How does a small antibody domain hold a surface where aromatic and aliphatic side chains lie among acidic, polar loops? It has to cover the greasy parts while offering a partner to any polar group it takes away from water. Our target is a DUF6881 domain-containing protein from Chitinophaga, and our binder is a nanobody. Every structure here is computed, and every verdict on binding is a prediction drawn from a modelled interface, with nothing measured.

The target sequence: MEYLKISWLHRFEDQPIFLYSEIDNQRFENRKIEIYEDGSFGIANCNFHFGGTALSDLVMPEIADISGDKQFFPELITQAEFELIWNQYYYFLS

The starting nanobody: QVQLVETGGGLVQPGGSLRLSCTASGFTISNKAMTWYRQAPGKQRELVAVINNRNGSPNYTDSVRGRFTISRDNTKNMVYLQMNSLKPEDTAVYYCNVLLSESWGQGTQVTVSS

The predicted pose of the binder on its target:
């Protein structure tokens, strides 16, 4: 598993500013978190989705390809960092 | 196989209009944020418009806001870009794509010239 945080620099109202993805060895998303500037959020896994967030069935680009668009600031994060954010939002819904 | 096919480009005079279409195949767009990018010769590819899947809300860069309209038809698996009040600066190859995807089509050329 690879864990990715993408910071998206924009002035849009209805697009996430942070995107977190858990990505398998084939680079498909297993879990996803989207965070918006107003504090609203979406999360998804294979069994459910919330907040308009859905898993993509497309391959996630490599970090270098994502960085080619200067609006995006991708970084690899640890599994522990991802789980902290996921549990914060997932338990909020339970 | 994942494909994106852009059509509707052409030569138009300043102040004119064009409607671009994007047909997606091999996946469905309904749960994805869709984008239009453009690339002028010698320049980096730049985002022009995005339409989210959350509520279908469109967003635009400052250079096109008020002139361009992105829309989607999930039942036809298509995305559109209506371009009005075209300027020579809008001359570029236009690409549609899924947000944060590596699958690019060939694009469609838009040329705004007198």
């Amino acid at each position: 598993m690879e864990y990715l945080k993408i910071s998206w620099l924009h002035r849009f109202e209805d697009q996430p500013i942070f995107l977190y993805s858990e990505i398998d060895n084939q680079r498909f998303e297993n879990r996803k978190i989207e965070i918006y500037e107003d504090g609203s959020f979406g999360i998804a896994n294979c069994n459910f989705h919330f907040g308009g967030t859905a898993l993509s069935d497309l391959v996630m680009p490599e970090i270098a390809d994502i960085s080619g668009d200067k609006q995006f600031f991708p970084e690899l994060i640890t599994q522990a960092e991802f789980e902290l954010i996921w549990n914060q939002y997932y338990y909020f819904l339970s | 196989q994942v494909q994106l096919v852009e059509t509707g480009g052409g030569l138009v005079q300043p102040g004119g209009s064009l409607r671009l279409s994007c047909t997606a195949s091999g996946f469905t767009i309904s749960n994805k944020a869709m984008t239009w990018y453009r690339q002028a010769p010698g320049k980096q590819r730049e985002l022009v418009a995005v339409i989210n899947n959350r509520n279908g809300s469109p967003n635009y860069t400052d250079s096109v806001r008020g002139r361009f309209t992105i829309s989607r038809d999930n039942t036809k698996n298509m995305v559109y870009l209506q371009m009005n009040s075209l300027k020579p600066e809008d001359t570029a190859v236009y690409y549609c794509n899924v947000l944060l995807s590596e699958s690019w089509g060939q694009g469609t050329q838009v040329t705004v010239s007198s």

Residues are numbered sequentially along each chain, without an antibody numbering scheme. Each variant is compared with the parent sequence, meaning the best design so far.

We begin in CDR2 with N59S. The binder's Asn59 rests on the target's Phe12 and hydrogen-bonds to Gln15. The modelled interface improves, and this becomes the parent sequence. Serine keeps those contacts and also packs against Gln15, which suggests that a shorter polar group fits more snugly here.

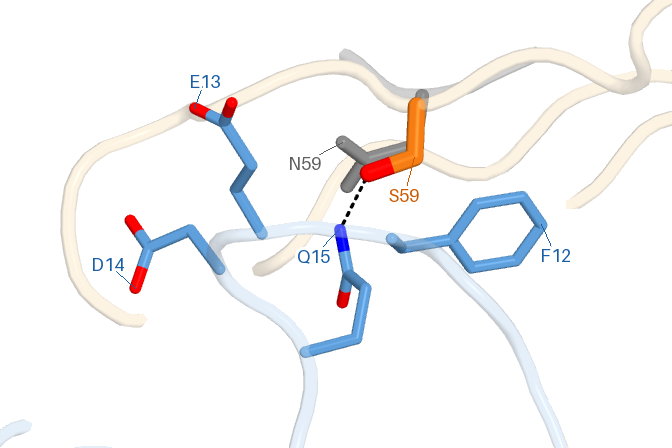
N59S beside target Phe12, Asp14 and Gln15, with the old side chain gray, the new one orange and target residues blue. These views use one predicted model apiece and draw its polar contacts as dashes; the text goes by what most predictions agree on, which may be fewer bonds.

Next come V50H, N53H and R54W together. Val50 sits against the target's Trp8, Phe12 and Gln15, and Asn53 bonds to the backbone of Gly52. Arg54 pairs with Asp14, lies on Tyr36 and bonds to Ser40 and the Gly51 backbone. The calculation strongly disfavors this variant and finds no reliable binding position. The rings may be too bulky, and arginine's polar network is forfeited, but no single swap can be blamed.

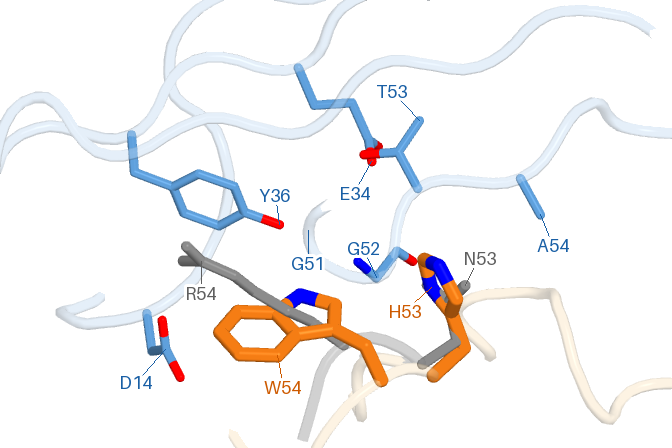
R54W and N53H overlaid on the parent's pose, near target Asp14, Tyr36, Gly51 and Gly52.

Now we combine K32Q, S59N and E102A. Lys32 forms a salt bridge with the target's Asp57 and touches Leu58, Ser59 meets Phe12 and Gln15, and Glu102 rests on Pro61 near the like-charged Asp65. The prediction is essentially unchanged, so the parent stays. Gln32 bonds to the target's Leu55 backbone, Asn59 to the Glu13 backbone, and Ala102 to the Val59 backbone. Relief of charge repulsion may offset the loss of salt bridges at binder positions 32 and 54.

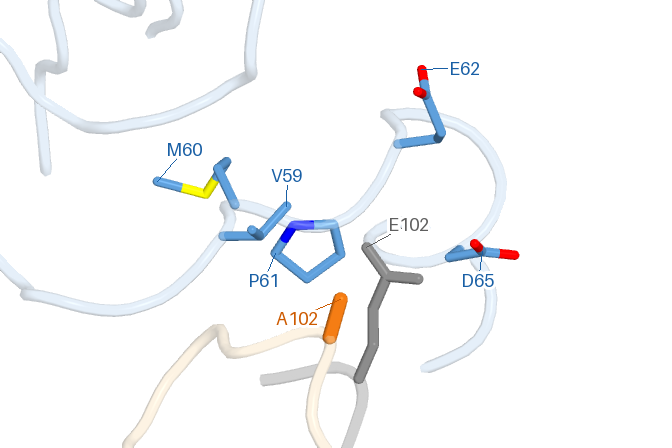
E102A with target Val59, Pro61 and Asp65.

S59I puts a branched hydrocarbon where serine meets the target's Phe12 and Gln15. By the model, this variant is far less likely to bind. No trustworthy complex emerges, plausibly because isoleucine adds bulk and cannot supply the side-chain hydrogen bond.

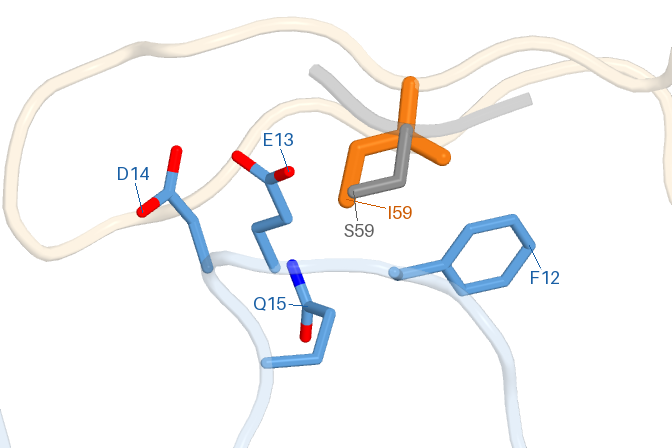
S59I with target residues Phe12 through Gln15.

In CDR1, K32H replaces the lysine that pairs with the target's Asp57 and leans on Leu58. The calculation favors the swap, and we carry it forward. Histidine hydrogen-bonds to Asp57 and packs on both Ser56 and Leu58. A compact ring with a polar edge may suit this loop better than a flexible charged chain.

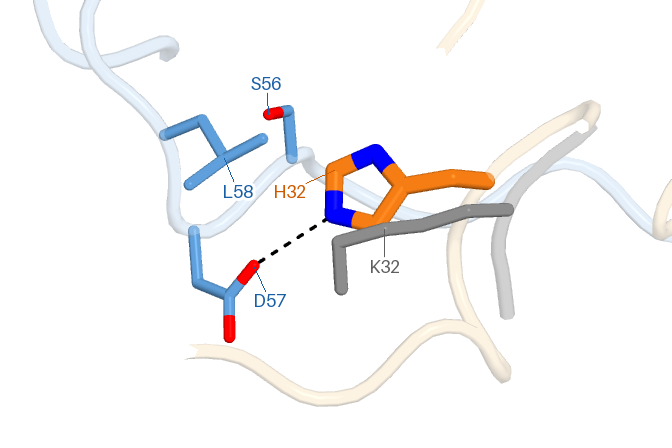
K32H against target Ser56, Asp57 and Leu58.

N52S shortens the asparagine that bonds to the backbone of the target's Asp14. The modelled interface deteriorates. Serine only grazes Asp14 and Gln15, and the binder's Ser57 and Ser59 each give up a contact with Gln15. The amide's reach probably helps seat this whole stretch of CDR2.

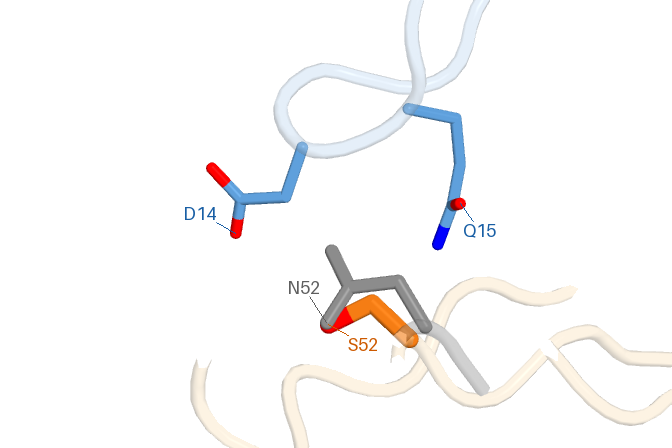
N52S near target Asp14 and Gln15.

The next variant carries F27Y, N52V and L99V. Phe27 covers the target's Leu58, Asn52 holds the Asp14 backbone, and Leu99 lies on Trp8 and Phe72. Predicted binding falls sharply, with no dependable pose. Valine cannot make Asn52's side-chain bond and has less reach than Leu99, though the individual costs cannot be separated.

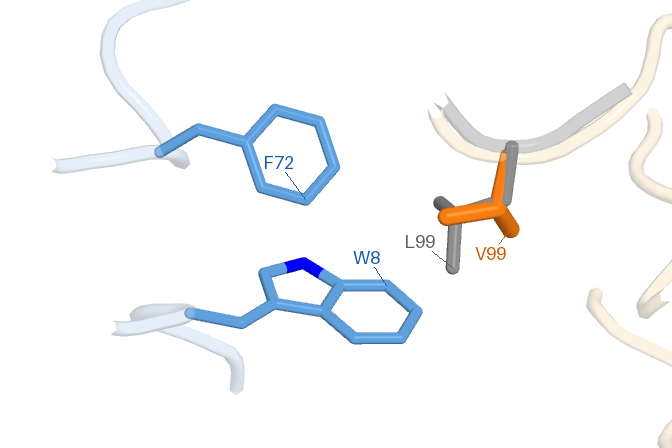
L99V beside target Trp8 and Phe72.

Consider V50W, V98F and L100I. Val50 touches the target's Trp8, Phe12 and Gln15, Val98 touches Leu58, and Leu100 touches Ile6 and Phe72. This combination is heavily disfavored, and the model cannot place it convincingly. All the replacements are hydrophobic, so shape is the likely trouble, perhaps from large rings where valines sat.

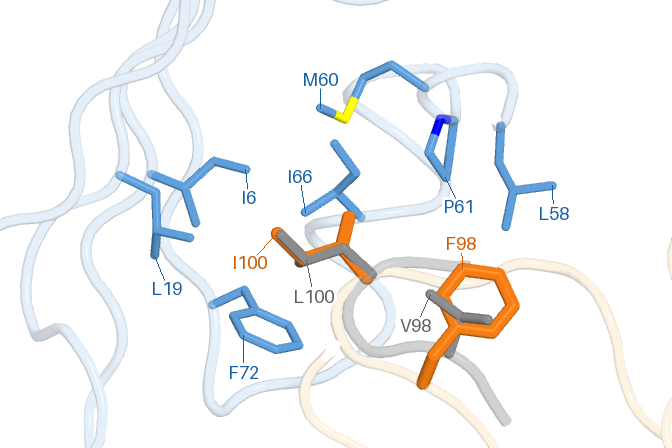
L100I and V98F among target Ile6, Leu58, Met60, Ile66 and Phe72.

S101T adds a methyl group to a CDR3 serine that just brushes the target's Pro61. The calculation is indifferent, and we keep serine. Threonine reaches Leu58, as does the binder's Val2, but this extra packing apparently adds little.

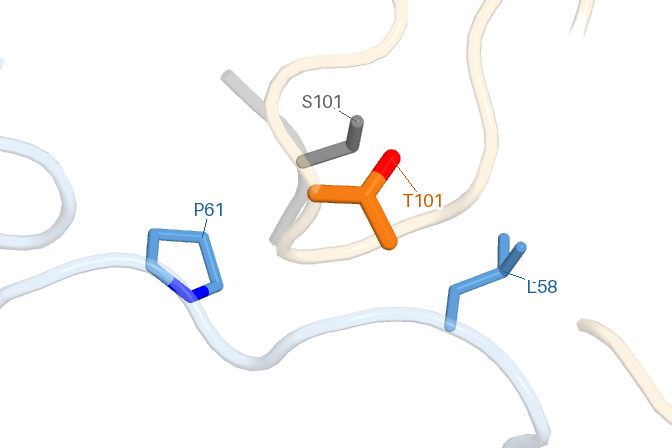
S101T with target Leu58 and Pro61.

With S59M, a long, flexible side chain replaces the serine at the target's Phe12 and Gln15. The modelled interface deteriorates badly. Methionine touches both and extends to Trp8 and His10, but the hydrogen bond is gone. The binder's Leu47 and Val50 also lose Phe12, and Val50 loses Gln15, so methionine seems to gain its contacts at its neighbors' expense.

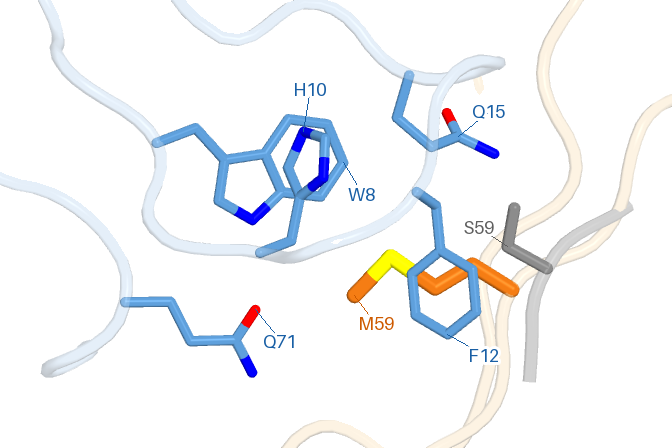
S59M among target Trp8, His10, Phe12, Gln15 and Gln71.

S59N, this time alone, exchanges that same serine, with its hold on Phe12 and Gln15, for an amide. The model rates it less likely to bind. Asparagine retains the Phe12 contact and the hydrogen bond but no longer packs on Gln15, supporting the idea that size matters here as well as polarity.

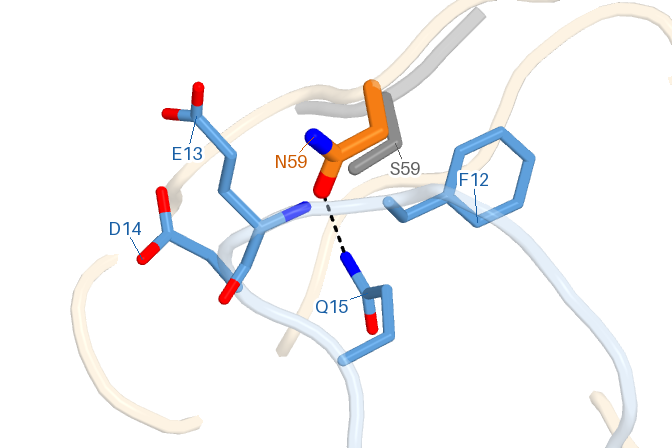
S59N alongside target Phe12, Glu13, Asp14 and Gln15.

N31D introduces a charge where the binder's Asn31 touches the target's Ala54. The predicted interface holds about level, and the swap is not retained. Aspartate makes the same contact, so this spot seems insensitive to amide versus acid.

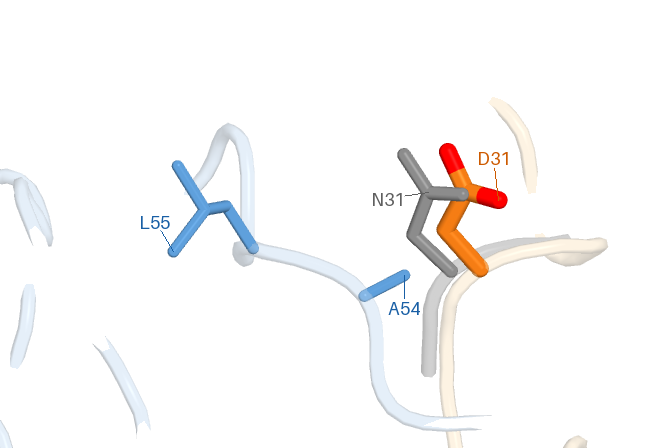
N31D next to target Ala54 and Leu55.

Then we have V50K, S57L and L100G. Val50 lies on the target's Trp8, Phe12 and Gln15, Ser57 bonds to Asp14 and, through its backbone, Gln15, and Leu100 covers Ile6 and Phe72. Binding becomes much less likely by the model, which yields no credible complex. A charge against aromatic rings, a missing hydroxyl and an uncovered hydrophobic patch could each contribute.

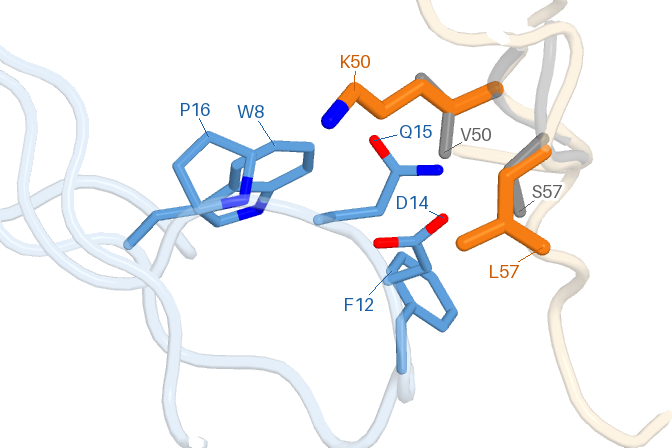
V50K and S57L overlaid on the parent's pose, near target Trp8, Phe12, Asp14 and Gln15.

Another variant joins N55P, L100Y and E102A. Asn55 hydrogen-bonds to the target's Asp14, Leu100 sits on Ile6 and Phe72, and Glu102 touches Pro61 close to Asp65. The calculation favors it, and all three swaps enter the parent sequence. Tyr100 keeps leucine's partners and adds Met60 and Ile66, Ala102 packs on Asp65, and Pro55 makes no lasting contact. Elsewhere, the binder's Thr28 gains a bond to Asp57 and Asn52 one to Gln15, while Arg54 lets go of Gly51 and Gly52. Broader hydrophobic cover and less repulsion are plausible reasons, but no swap is tested alone.

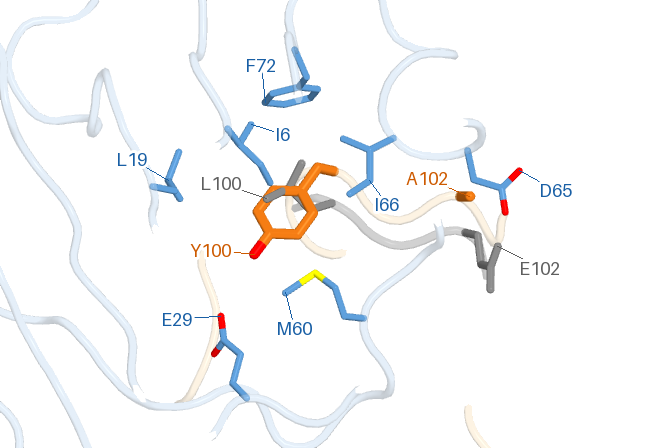
L100Y and E102A with target Ile6, Met60, Asp65, Ile66 and Phe72.

H32L replaces the ring that packs on the target's Ser56 and Leu58 and bonds to Asp57. The modelled interface deteriorates. Leucine keeps only Ser56, and the binder's Thr28 loses its backbone bond to Asp57. A purely nonpolar group appears to serve this acidic loop poorly.

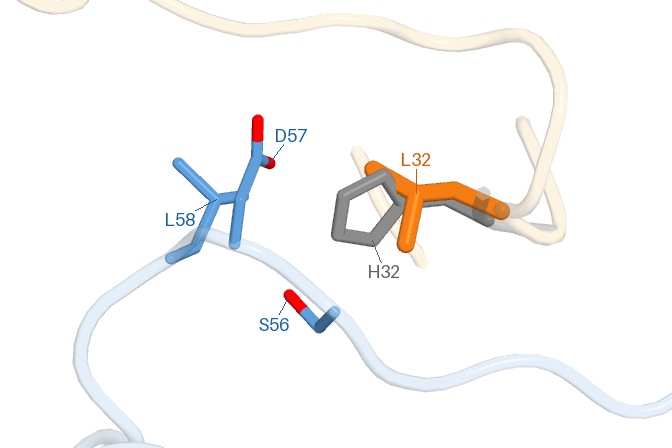
H32L facing target Ser56, Asp57 and Leu58.

H32K offers lysine in place of that histidine at Ser56, Asp57 and Leu58. It is disfavored by the calculation. Lysine packs on Ser56 and Leu58 and forms a salt bridge with Asp57, so the contacts alone do not explain the result, though it agrees with the earlier comparison of these residues.

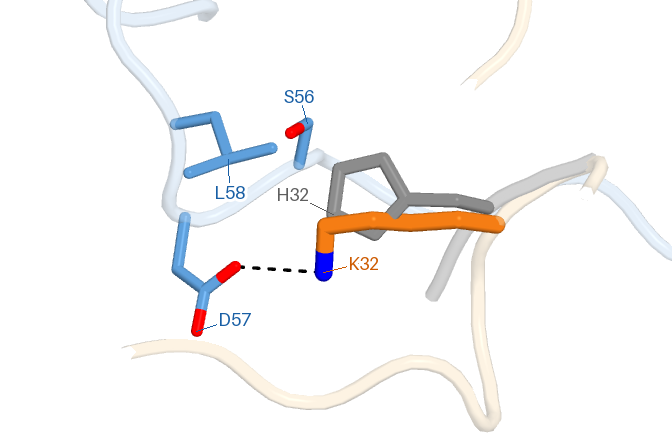
H32K with target Ser56, Asp57 and Leu58.

L99T puts a smaller, polar residue where leucine rests on the target's Trp8 and Phe72. By the model, binding is less likely. Threonine still touches both rings, but the binder's Tyr37 loses its bond to Asp69, and Ser57 its backbone bond to Gln15. Leucine probably fills this aromatic site better, helping the surrounding contacts to hold.

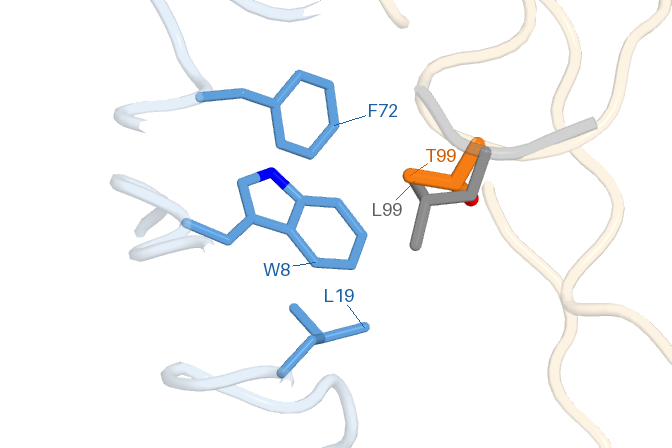
L99T against target Trp8, Leu19 and Phe72.

The best design overall therefore carries K32H, N55P, N59S, L100Y and E102A. The calculation favors it over the start by a wide margin and models its interface with confidence.

The final sequence: QVQLVETGGGLVQPGGSLRLSCTASGFTISNHAMTWYRQAPGKQRELVAVINNRPGSPSYTDSVRGRFTISRDNTKNMVYLQMNSLKPEDTAVYYCNVLYSASWGQGTQVTVSS

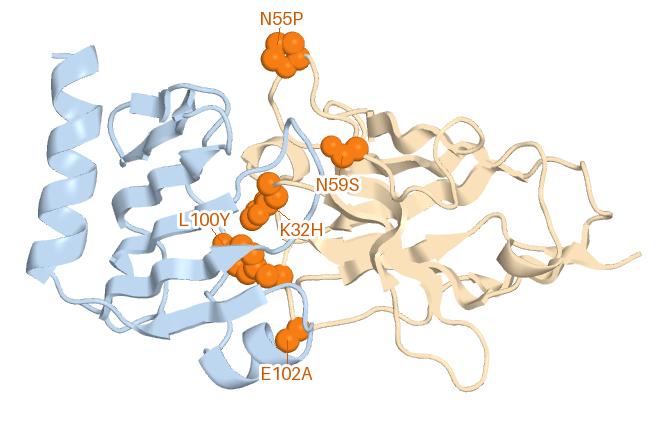
The whole final complex, with the target pale blue, the binder pale orange and side chains that differ from the start as orange spheres.

So what does this target want? The predictions favor hydrophobic cover from CDR3, with leucine at binder position 99 on the target's Trp8 and Phe72. Tyrosine at 100, spanning Ile6, Met60, Ile66 and Phe72, and alanine at 102, beside Asp65, are favored as a package with proline at 55. At the target's Ser56 to Leu58 loop, histidine at binder position 32 is preferred to lysine or leucine, while Phe27 and Val98 cover Leu58. At the Phe12 to Gln15 loop, the model prefers precisely sized polar groups, asparagine at 52 and serine at 59. Val50 and Arg54 also carry contacts, although they are changed only in combinations, all of which fare badly.

The predictions argue against enlarging position 59, shortening 52, or making 99 small and polar, and they give reason for caution with bulk or charge at 50. Positions 31 and 101 tolerate the conservative swaps tried. Throughout, an added contact or a salt bridge is no guarantee of better predicted binding, and a side chain has to be judged together with what happens to its neighbors.